User: The target is LL-diaminopimelate aminotransferase, possibly just one domain, and the binder is a 93-residue minibinder.

Target: MTTLFNGASNIAQYGGMAALEDEGLAEMKSLVPYYMENAAIIKKALDAKGLKTCGGINAPYVWAHFPGRKSWDVFSEILEKCQIVTTPGSGFGPAGEGFIRFSAFGHREDFSEAVKRLESL

Starting binder: SRREVFVAVTLPDGERFPDRPTPREGYVIHLASEGGIQLEVRLPRGLSVRTIKEAMRRALALFRLLRRPEARSARAIREAVRDFADSLLELIS

Backbone model:
């Protein structure tokens, strides 16, 4: 399932809102509902900014699309303006260009803070 | 102030190296793949955007190597992770 996160295949399914599973997160299964709530928080904030998003349904990652922009440039901008480290989609292959992946792993308080910081974007 | 990098990998069988808690503070890079390979990196605060970008570039390069764990022994994986962590320490020093 996580091979869908290795770049092109996950991005190619973006418009279909395909469900993603991560079979390798066995240690994290007891925390998955908590992380999925973090994902919903971040997704709501990104949707409110007018970004097209997918994910956060079956795995604690949310993808956001920045049409016409290089993923690494957006990575730098989000880090500079919001102090949030993301993953550039182009790191998974050319089909990921223009996408950013937000991780929802972590403490709830960090995601409440991330919502505030995303206002600067 | 202490310059510290934390790097951990979790293998598909659930074995984690090192088997220690991830530090709470700092910037986090978390990469995961199908089959349970996870790479966690914690970087200290106060780093420039350029430095964090380079750290992410190196993390993605290691992650691509780890996506195919069947071609690598656990010893080889641990050595690559240690080399990566050392390279990050040099980058931020």
């Amino acid at each position: 399932m996580t091979t869908l996160f290795n770049g092109a295949s996950n991005i190619a399914q973006y418009g279909g809102m395909a469900a993603l599973e991560d079979e390798g997160l066995a240690e994290m299964k007891s925390l998955v509902p908590y992380y999925m709530e973090n994902a919903a928080i971040i997704k709501k904030a990104l949707d409110a900014k007018g970004l097209k998003t997918c994910g956060g349904i079956n795995a604690p990652y949310v993808w956001a699309h920045f049409p016409g922009r290089k993923s690494w440039d957006v990575f730098s901008e989000i880090l500079e303006k919001c102090q949030i480290v993301t993953t550039p989609g182009s790191g998974f292959g050319p089909a990921g260009e223009g996408f950013i992946r937000f991780s929802a792993f972590g403490h709830r308080e960090d995601f409440s803070e991330a919502v505030k910081r995303l206002e600067s974007l | 102030s202490r310059r510290e990098v934390f790097v951990a990998v979790t293998l598909p069988d659930g074995e984690r190296f090192p088997d220690r808690p991830t530090p709470r503070e700092g910037y986090v890079i978390h990469l995961a793949s199908e089959g349970g390979i996870q790479l966690e990196v914690r970087l200290p605060r106060g780093l420039s955007v350029r430095t964090i970008k380079e750290a992410m570039r190196r993390a993605l390069a290691l992650f691509r190597l780890l996506r195919r764990p069947e071609a690598r022994s656990a010893r080889a994986i641990r050595e690559a992770v240690r080399d990566f962590a050392d390279s990050l320490l040099e980058l931020i020093s």

What does the site look like?

Reply: It spans a target helix bearing Trp72, Phe75 and Leu79, loops including Thr87 and Pro88, and strands carrying Tyr61 and Arg101. Every structure and binding outcome here is computed, not measured.

User: Each trial edits the binder and is compared with the best design so far. The first changes Gly36 to Lys, Lys53 to Asp, Arg64 to Val and Arg67 to Asn. Gly36 grazes target Gly24, helix residue Lys53 lies against target Trp72 and Phe75, and the arginines hydrogen-bond to target backbone. Is affinity expected to increase?

Reply: No, a large decrease is expected. No reliable pose emerges, so the contacts cannot single out a cause.

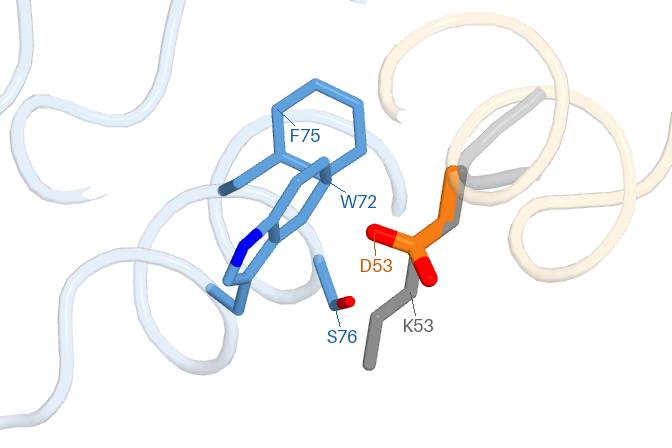
Lys53 to Asp on the earlier pose, by target Trp72, Phe75 and Ser76, with the old side chain gray, the new orange and the target blue. The close-ups each come from a single predicted structure, whose polar contacts are dashed; a bond that most other predictions lack is treated as absent in the text.

User: Strand residue His30 hydrogen-bonds to target Tyr61, and helix residue Ile52 touches target Leu79. How do His30 to Leu and Ile52 to Glu alter the interaction?

Reply: It is predicted to be greatly diminished, with a different pose. Leu30 cannot make that hydrogen bond, and Glu52 puts charge against greasy Leu79; either could hurt.

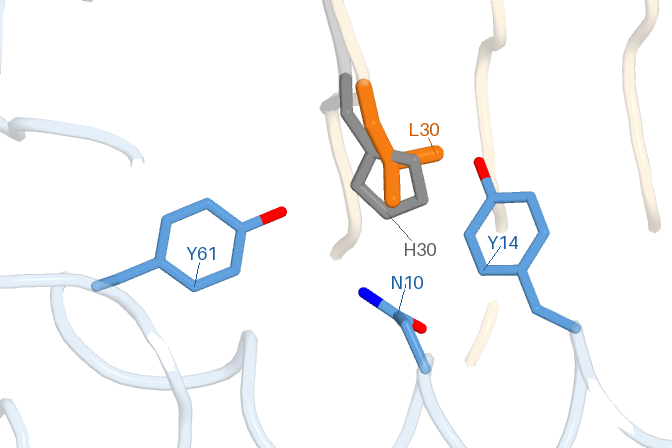
His30 to Leu, with target Asn10, Tyr14 and Tyr61.

User: Take Gly36 to Gln, Ile52 to Val, Lys53 to Pro and Arg67 to Met, where Arg67 contacts target Asn6 and the others sit as before. Should this bind worse?

Reply: Yes, far worse in prediction, without a dependable pose. Proline may disrupt the helix, though that edit isn't isolated.

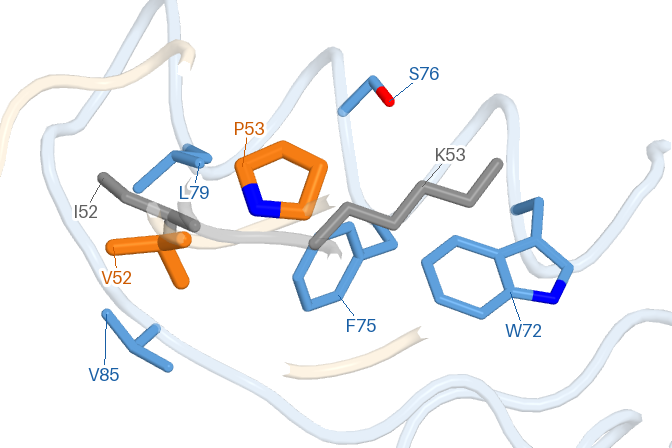
Lys53 to Pro and Ile52 to Val, near target Trp72, Phe75 and Leu79.

User: Assume Asp13 to Asn, Ser33 to Leu, Glu34 to Pro and Lys53 to Arg. In the loops, Asp13 has no lasting contact, Ser33 bonds to target Thr2 through backbone, and Glu34 sits near target Glu23. Is binding predicted to drop?

Reply: No, it's predicted to rise, and all four edits carry forward. Arg53 still lies on target Trp72 and Phe75, adding hydrogen bonds to Ser76 and the Trp72 backbone. The pose shifts, bringing binder Phe63 onto target Phe92. The edited loop residues make no lasting contact, but removing Glu34 may relieve repulsion. Credit cannot be divided.

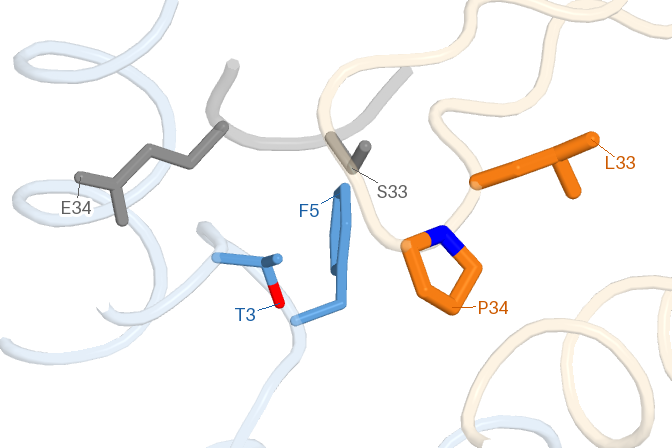
Glu34 to Pro and Ser33 to Leu, with target Thr3 and Phe5.

User: Helix residue Met56 nestles among target Trp72, Phe75, Thr87 and Pro88. Is binding gained or reduced with Met56 to Glu?

Reply: Greatly reduced, by prediction. Glu56 hydrogen-bonds to Thr87, but that probably cannot repay burying a charge in a hydrophobic pocket.

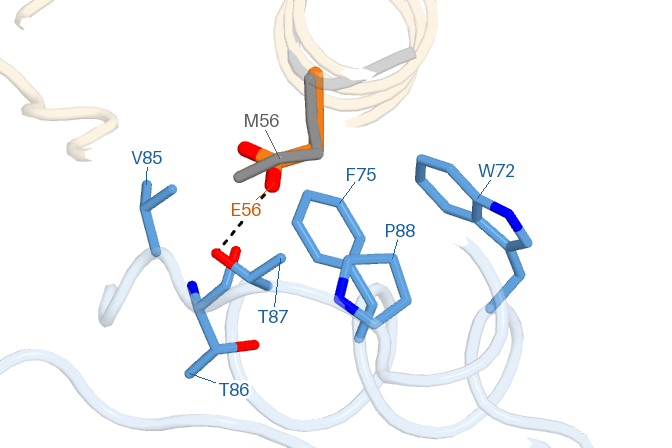
Met56 to Glu, among target Trp72, Phe75, Thr87 and Pro88.

User: Leu33 has no stable target partner. Is Leu33 to Met expected to increase affinity?

Reply: No, about the same affinity is expected, so Leu33 stays. The pose shifts, but methionine finds no partner either.

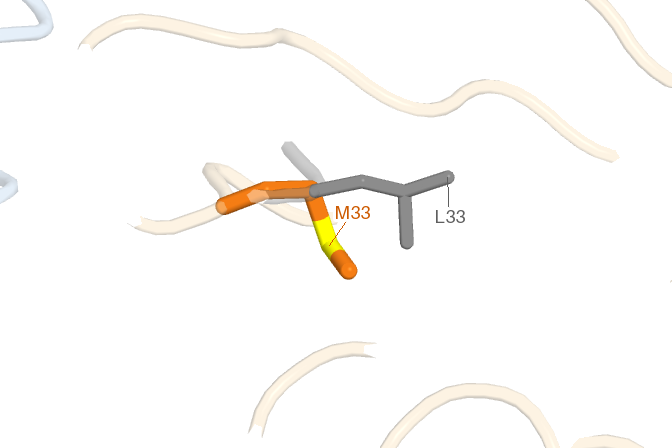
Leu33 to Met, with no target residue close enough to draw.

User: On the helix, Val49 touches target Ser76, Leu79 and Glu80, while Leu60 touches Trp72, Pro88 and Gly91. How do Val49 to Ser and Leu60 to Val alter the interaction?

Reply: It is predicted to weaken sharply. Ser49 only skims the target, and Val60 keeps just Gly91. Both smaller side chains probably leave hydrophobic surface uncovered.

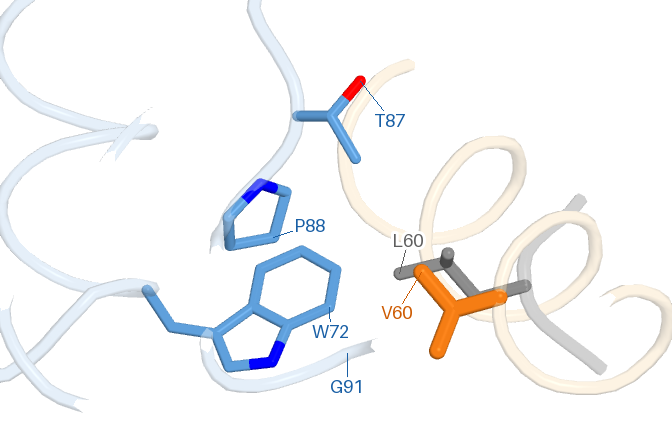
Leu60 to Val, by target Trp72, Pro88 and Gly91.

User: Ile52 now rests on target Leu79 and Val85. Should Ile52 to Asn bind worse?

Reply: Yes, it is predicted to. Asn52 loses Val85, and the shifted pose breaks binder Arg24's salt bridge to target Asp110. A polar amide likely suits this greasy patch poorly.

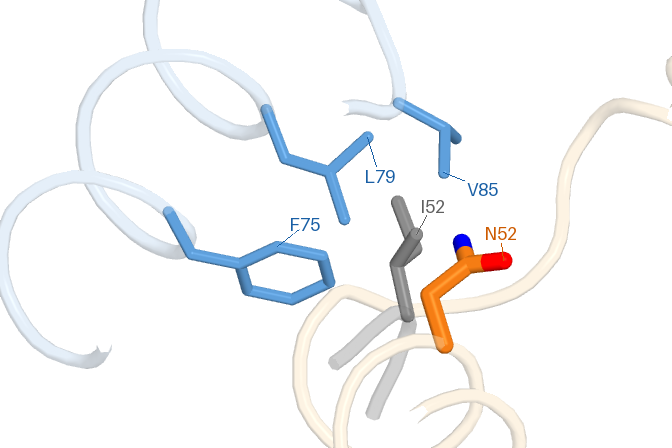
Ile52 to Asn, near target Phe75, Leu79 and Val85.

User: Further along the helix, Phe63 meets target Phe92 and Arg64 brushes Gly91. Assuming Phe63 to Leu and Arg64 to Glu, is binding predicted to drop?

Reply: Yes, a drop is predicted. Leu63 still reaches Phe92, while Glu64 has no lasting contact. Losing the aromatic ring or reversing the charge could be responsible.

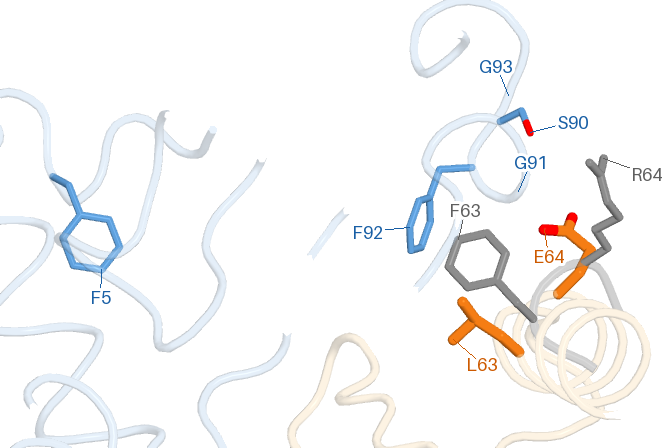
Phe63 to Leu and Arg64 to Glu, near target Gly91 and Phe92.

User: Back in the pocket by target Trp72 and Pro88, is binding gained or reduced with Met56 to Ala?

Reply: The prediction is a large reduction. Ala56 touches Trp72 and Phe75 but misses Thr87 and Pro88. Together with the glutamate result, this suggests the pocket needs both bulk and hydrophobicity.

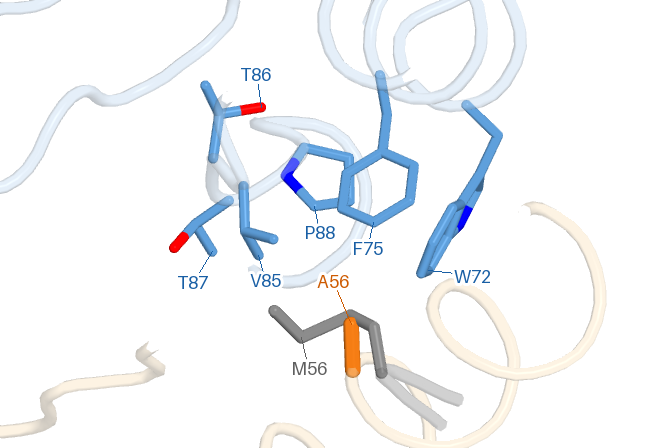
Met56 to Ala, among target Trp72, Phe75, Thr87 and Pro88.

User: Consider Arg24 to Leu, Leu31 to Lys, Ala32 to Trp and Arg57 to Val. The old residues contact target Asp110, Phe92, Tyr61 and Trp72, respectively. Is affinity expected to increase?

Reply: No, a steep decrease is expected. Trp32 reaches target Met28 and Phe105, and Val57 keeps Trp72. But the pose shifts, Leu24 forfeits the salt bridge, and Lys31 approaches target Arg101, where like charges plausibly repel.

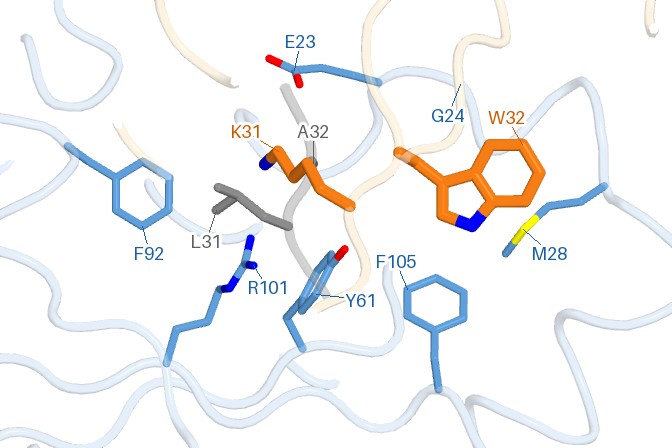
Ala32 to Trp and Leu31 to Lys, near target Met28, Phe92, Arg101 and Phe105.

User: Strand residue Gly14 makes no regular target contact. How does Gly14 to Leu alter the interaction?

Reply: It is predicted to be much diminished. Leu14 makes none either, so local contacts don't explain this. The pose shifts; perhaps the fold needs glycine's small size or flexibility.

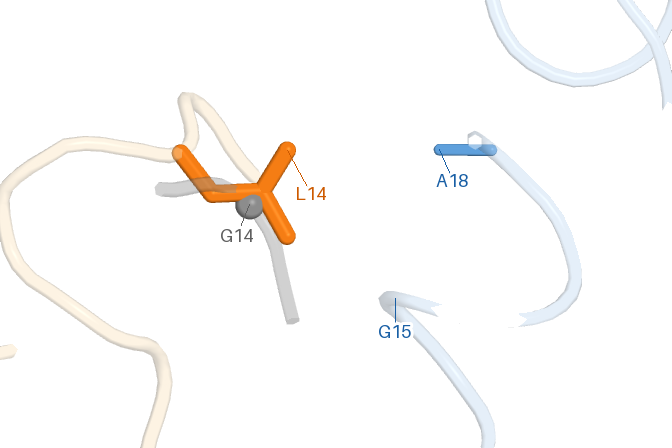
Gly14 to Leu, with target Gly15 and Ala18.

User: Next come Arg24 to Leu, Gln38 to Glu, Leu60 to His and Arg67 to Ile. Arg24 pairs with target Asp110, Gln38 skims Tyr61 and Phe105, Leu60 touches Trp72, and Arg67 is now free. Should this bind worse?

Reply: Yes, far worse in prediction. His60 keeps leucine's neighbors, but the pose shifts, with Leu24 moving to target Asn10 and Glu38 grazing Ala12. The missing salt bridge is again one suspect among several.

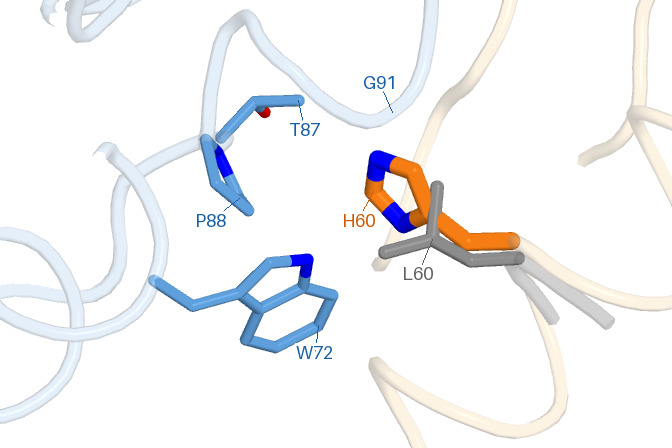
Leu60 to His, by target Trp72, Pro88 and Gly91.

User: His30 now touches target Phe105 and makes a backbone hydrogen bond with Arg101. Assuming His30 to Asp, is binding predicted to drop?

Reply: No, it's predicted to rise, and Asp30 carries forward. In a shifted pose it keeps the backbone bond, hydrogen-bonds to target Tyr61 and Ser103, and forms a salt bridge with Arg101. A short carboxylate seems to suit this cluster of hydrogen-bond donors.

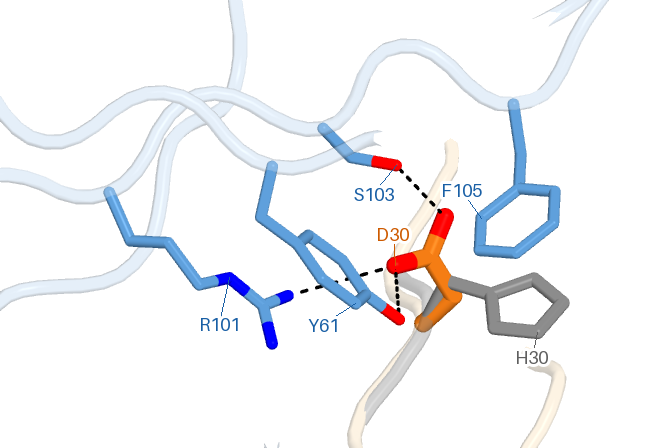
His30 to Asp, with target Tyr61, Arg101, Ser103 and Phe105.

User: Val49 sits against target Ser76, Leu79 and Glu80. Is binding gained or reduced with Val49 to Ile?

Reply: Neither; it's predicted to be about level, so Val49 stays. Ile49 keeps Leu79 and Glu80 but not Ser76, suggesting either branched hydrophobe serves.

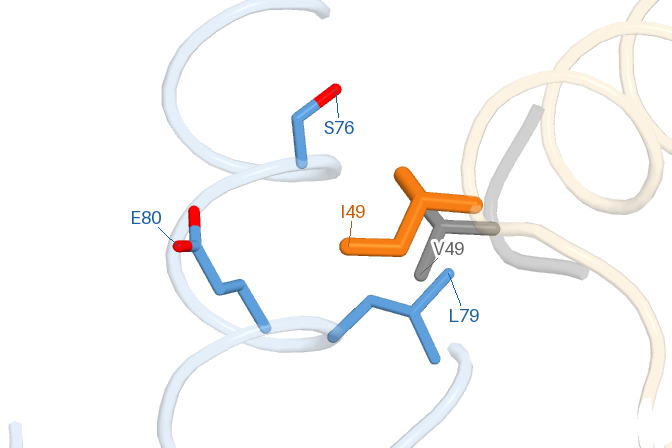
Val49 to Ile, by target Ser76, Leu79 and Glu80.

User: Asp30 holds that polar cluster, and strand residue Gln38 grazes target Tyr61. Are Asp30 to His and Gln38 to Pro expected to increase affinity?

Reply: No, a decrease is expected. His30 bonds to Tyr61 but loses Ser103 and the salt bridge, consistent with aspartate's earlier advantage. Pro38 loses contact and may also disturb its strand.

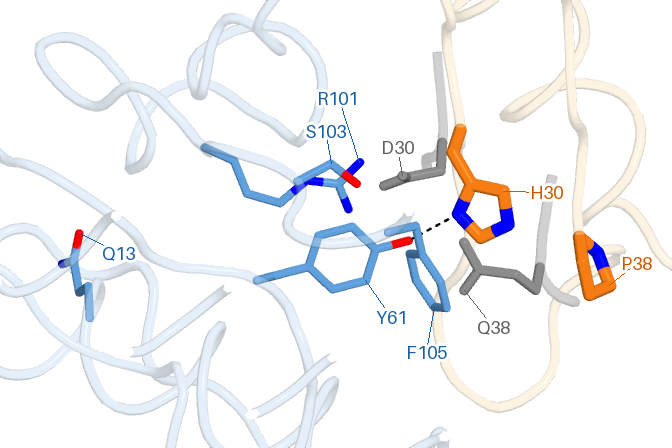
Asp30 to His and Gln38 to Pro, near target Tyr61, Arg101 and Ser103.

User: Loop residue Ile37 has no lasting contact, and Gln38 still grazes target Tyr61. How do Ile37 to Pro and Gln38 to Arg alter the interaction?

Reply: It is predicted to be enhanced, and both edits are kept. Arg38 lies against target Phe105, while Pro37, still without a partner, may stiffen the loop. Binder Asp30 settles against target Tyr61 and Ser103 but loses its salt bridge, which therefore seems dispensable.

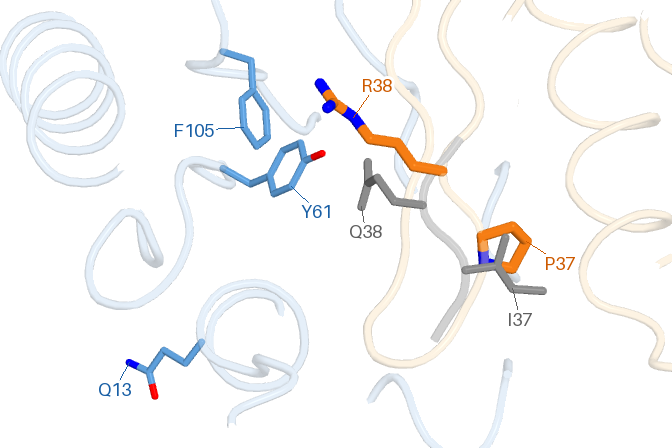
Gln38 to Arg and Ile37 to Pro, with target Gln13, Tyr61 and Phe105.

User: Which design is best overall?

Reply: That last one, predicted to bind far better than the start, with a confidently modelled interface.

Final binder: SRREVFVAVTLPNGERFPDRPTPREGYVIDLALPGGPRLEVRLPRGLSVRTIREAMRRALALFRLLRRPEARSARAIREAVRDFADSLLELIS

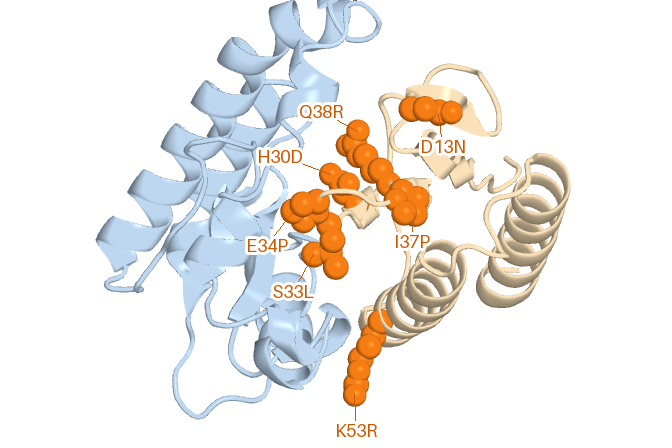
The final complex, with the target pale blue, the binder pale orange and changed side chains as orange spheres.

User: What does this target want from a binder?

Reply: The predictions favor a hydrophobic helix face, with long, nonpolar Met56 against target Trp72, Phe75 and Pro88, Ile52 on Leu79 and Val85, and valine or isoleucine at binder position 49. They also favor Asp30 hydrogen-bonding to target Tyr61 and Ser103.

Support for other binder residues comes only from combined edits: Leu60 and Arg53 by target Trp72, Phe63 on Phe92, Arg38 on Phe105, and Arg24 pairing with Glu109 and Asp110.

The predictions argue against shrinking or charging binder Met56, making Ile52 polar, or replacing Gly14 with something bulky. Less certainly, they discourage proline within the helix and lysine at binder position 31, near target Arg101.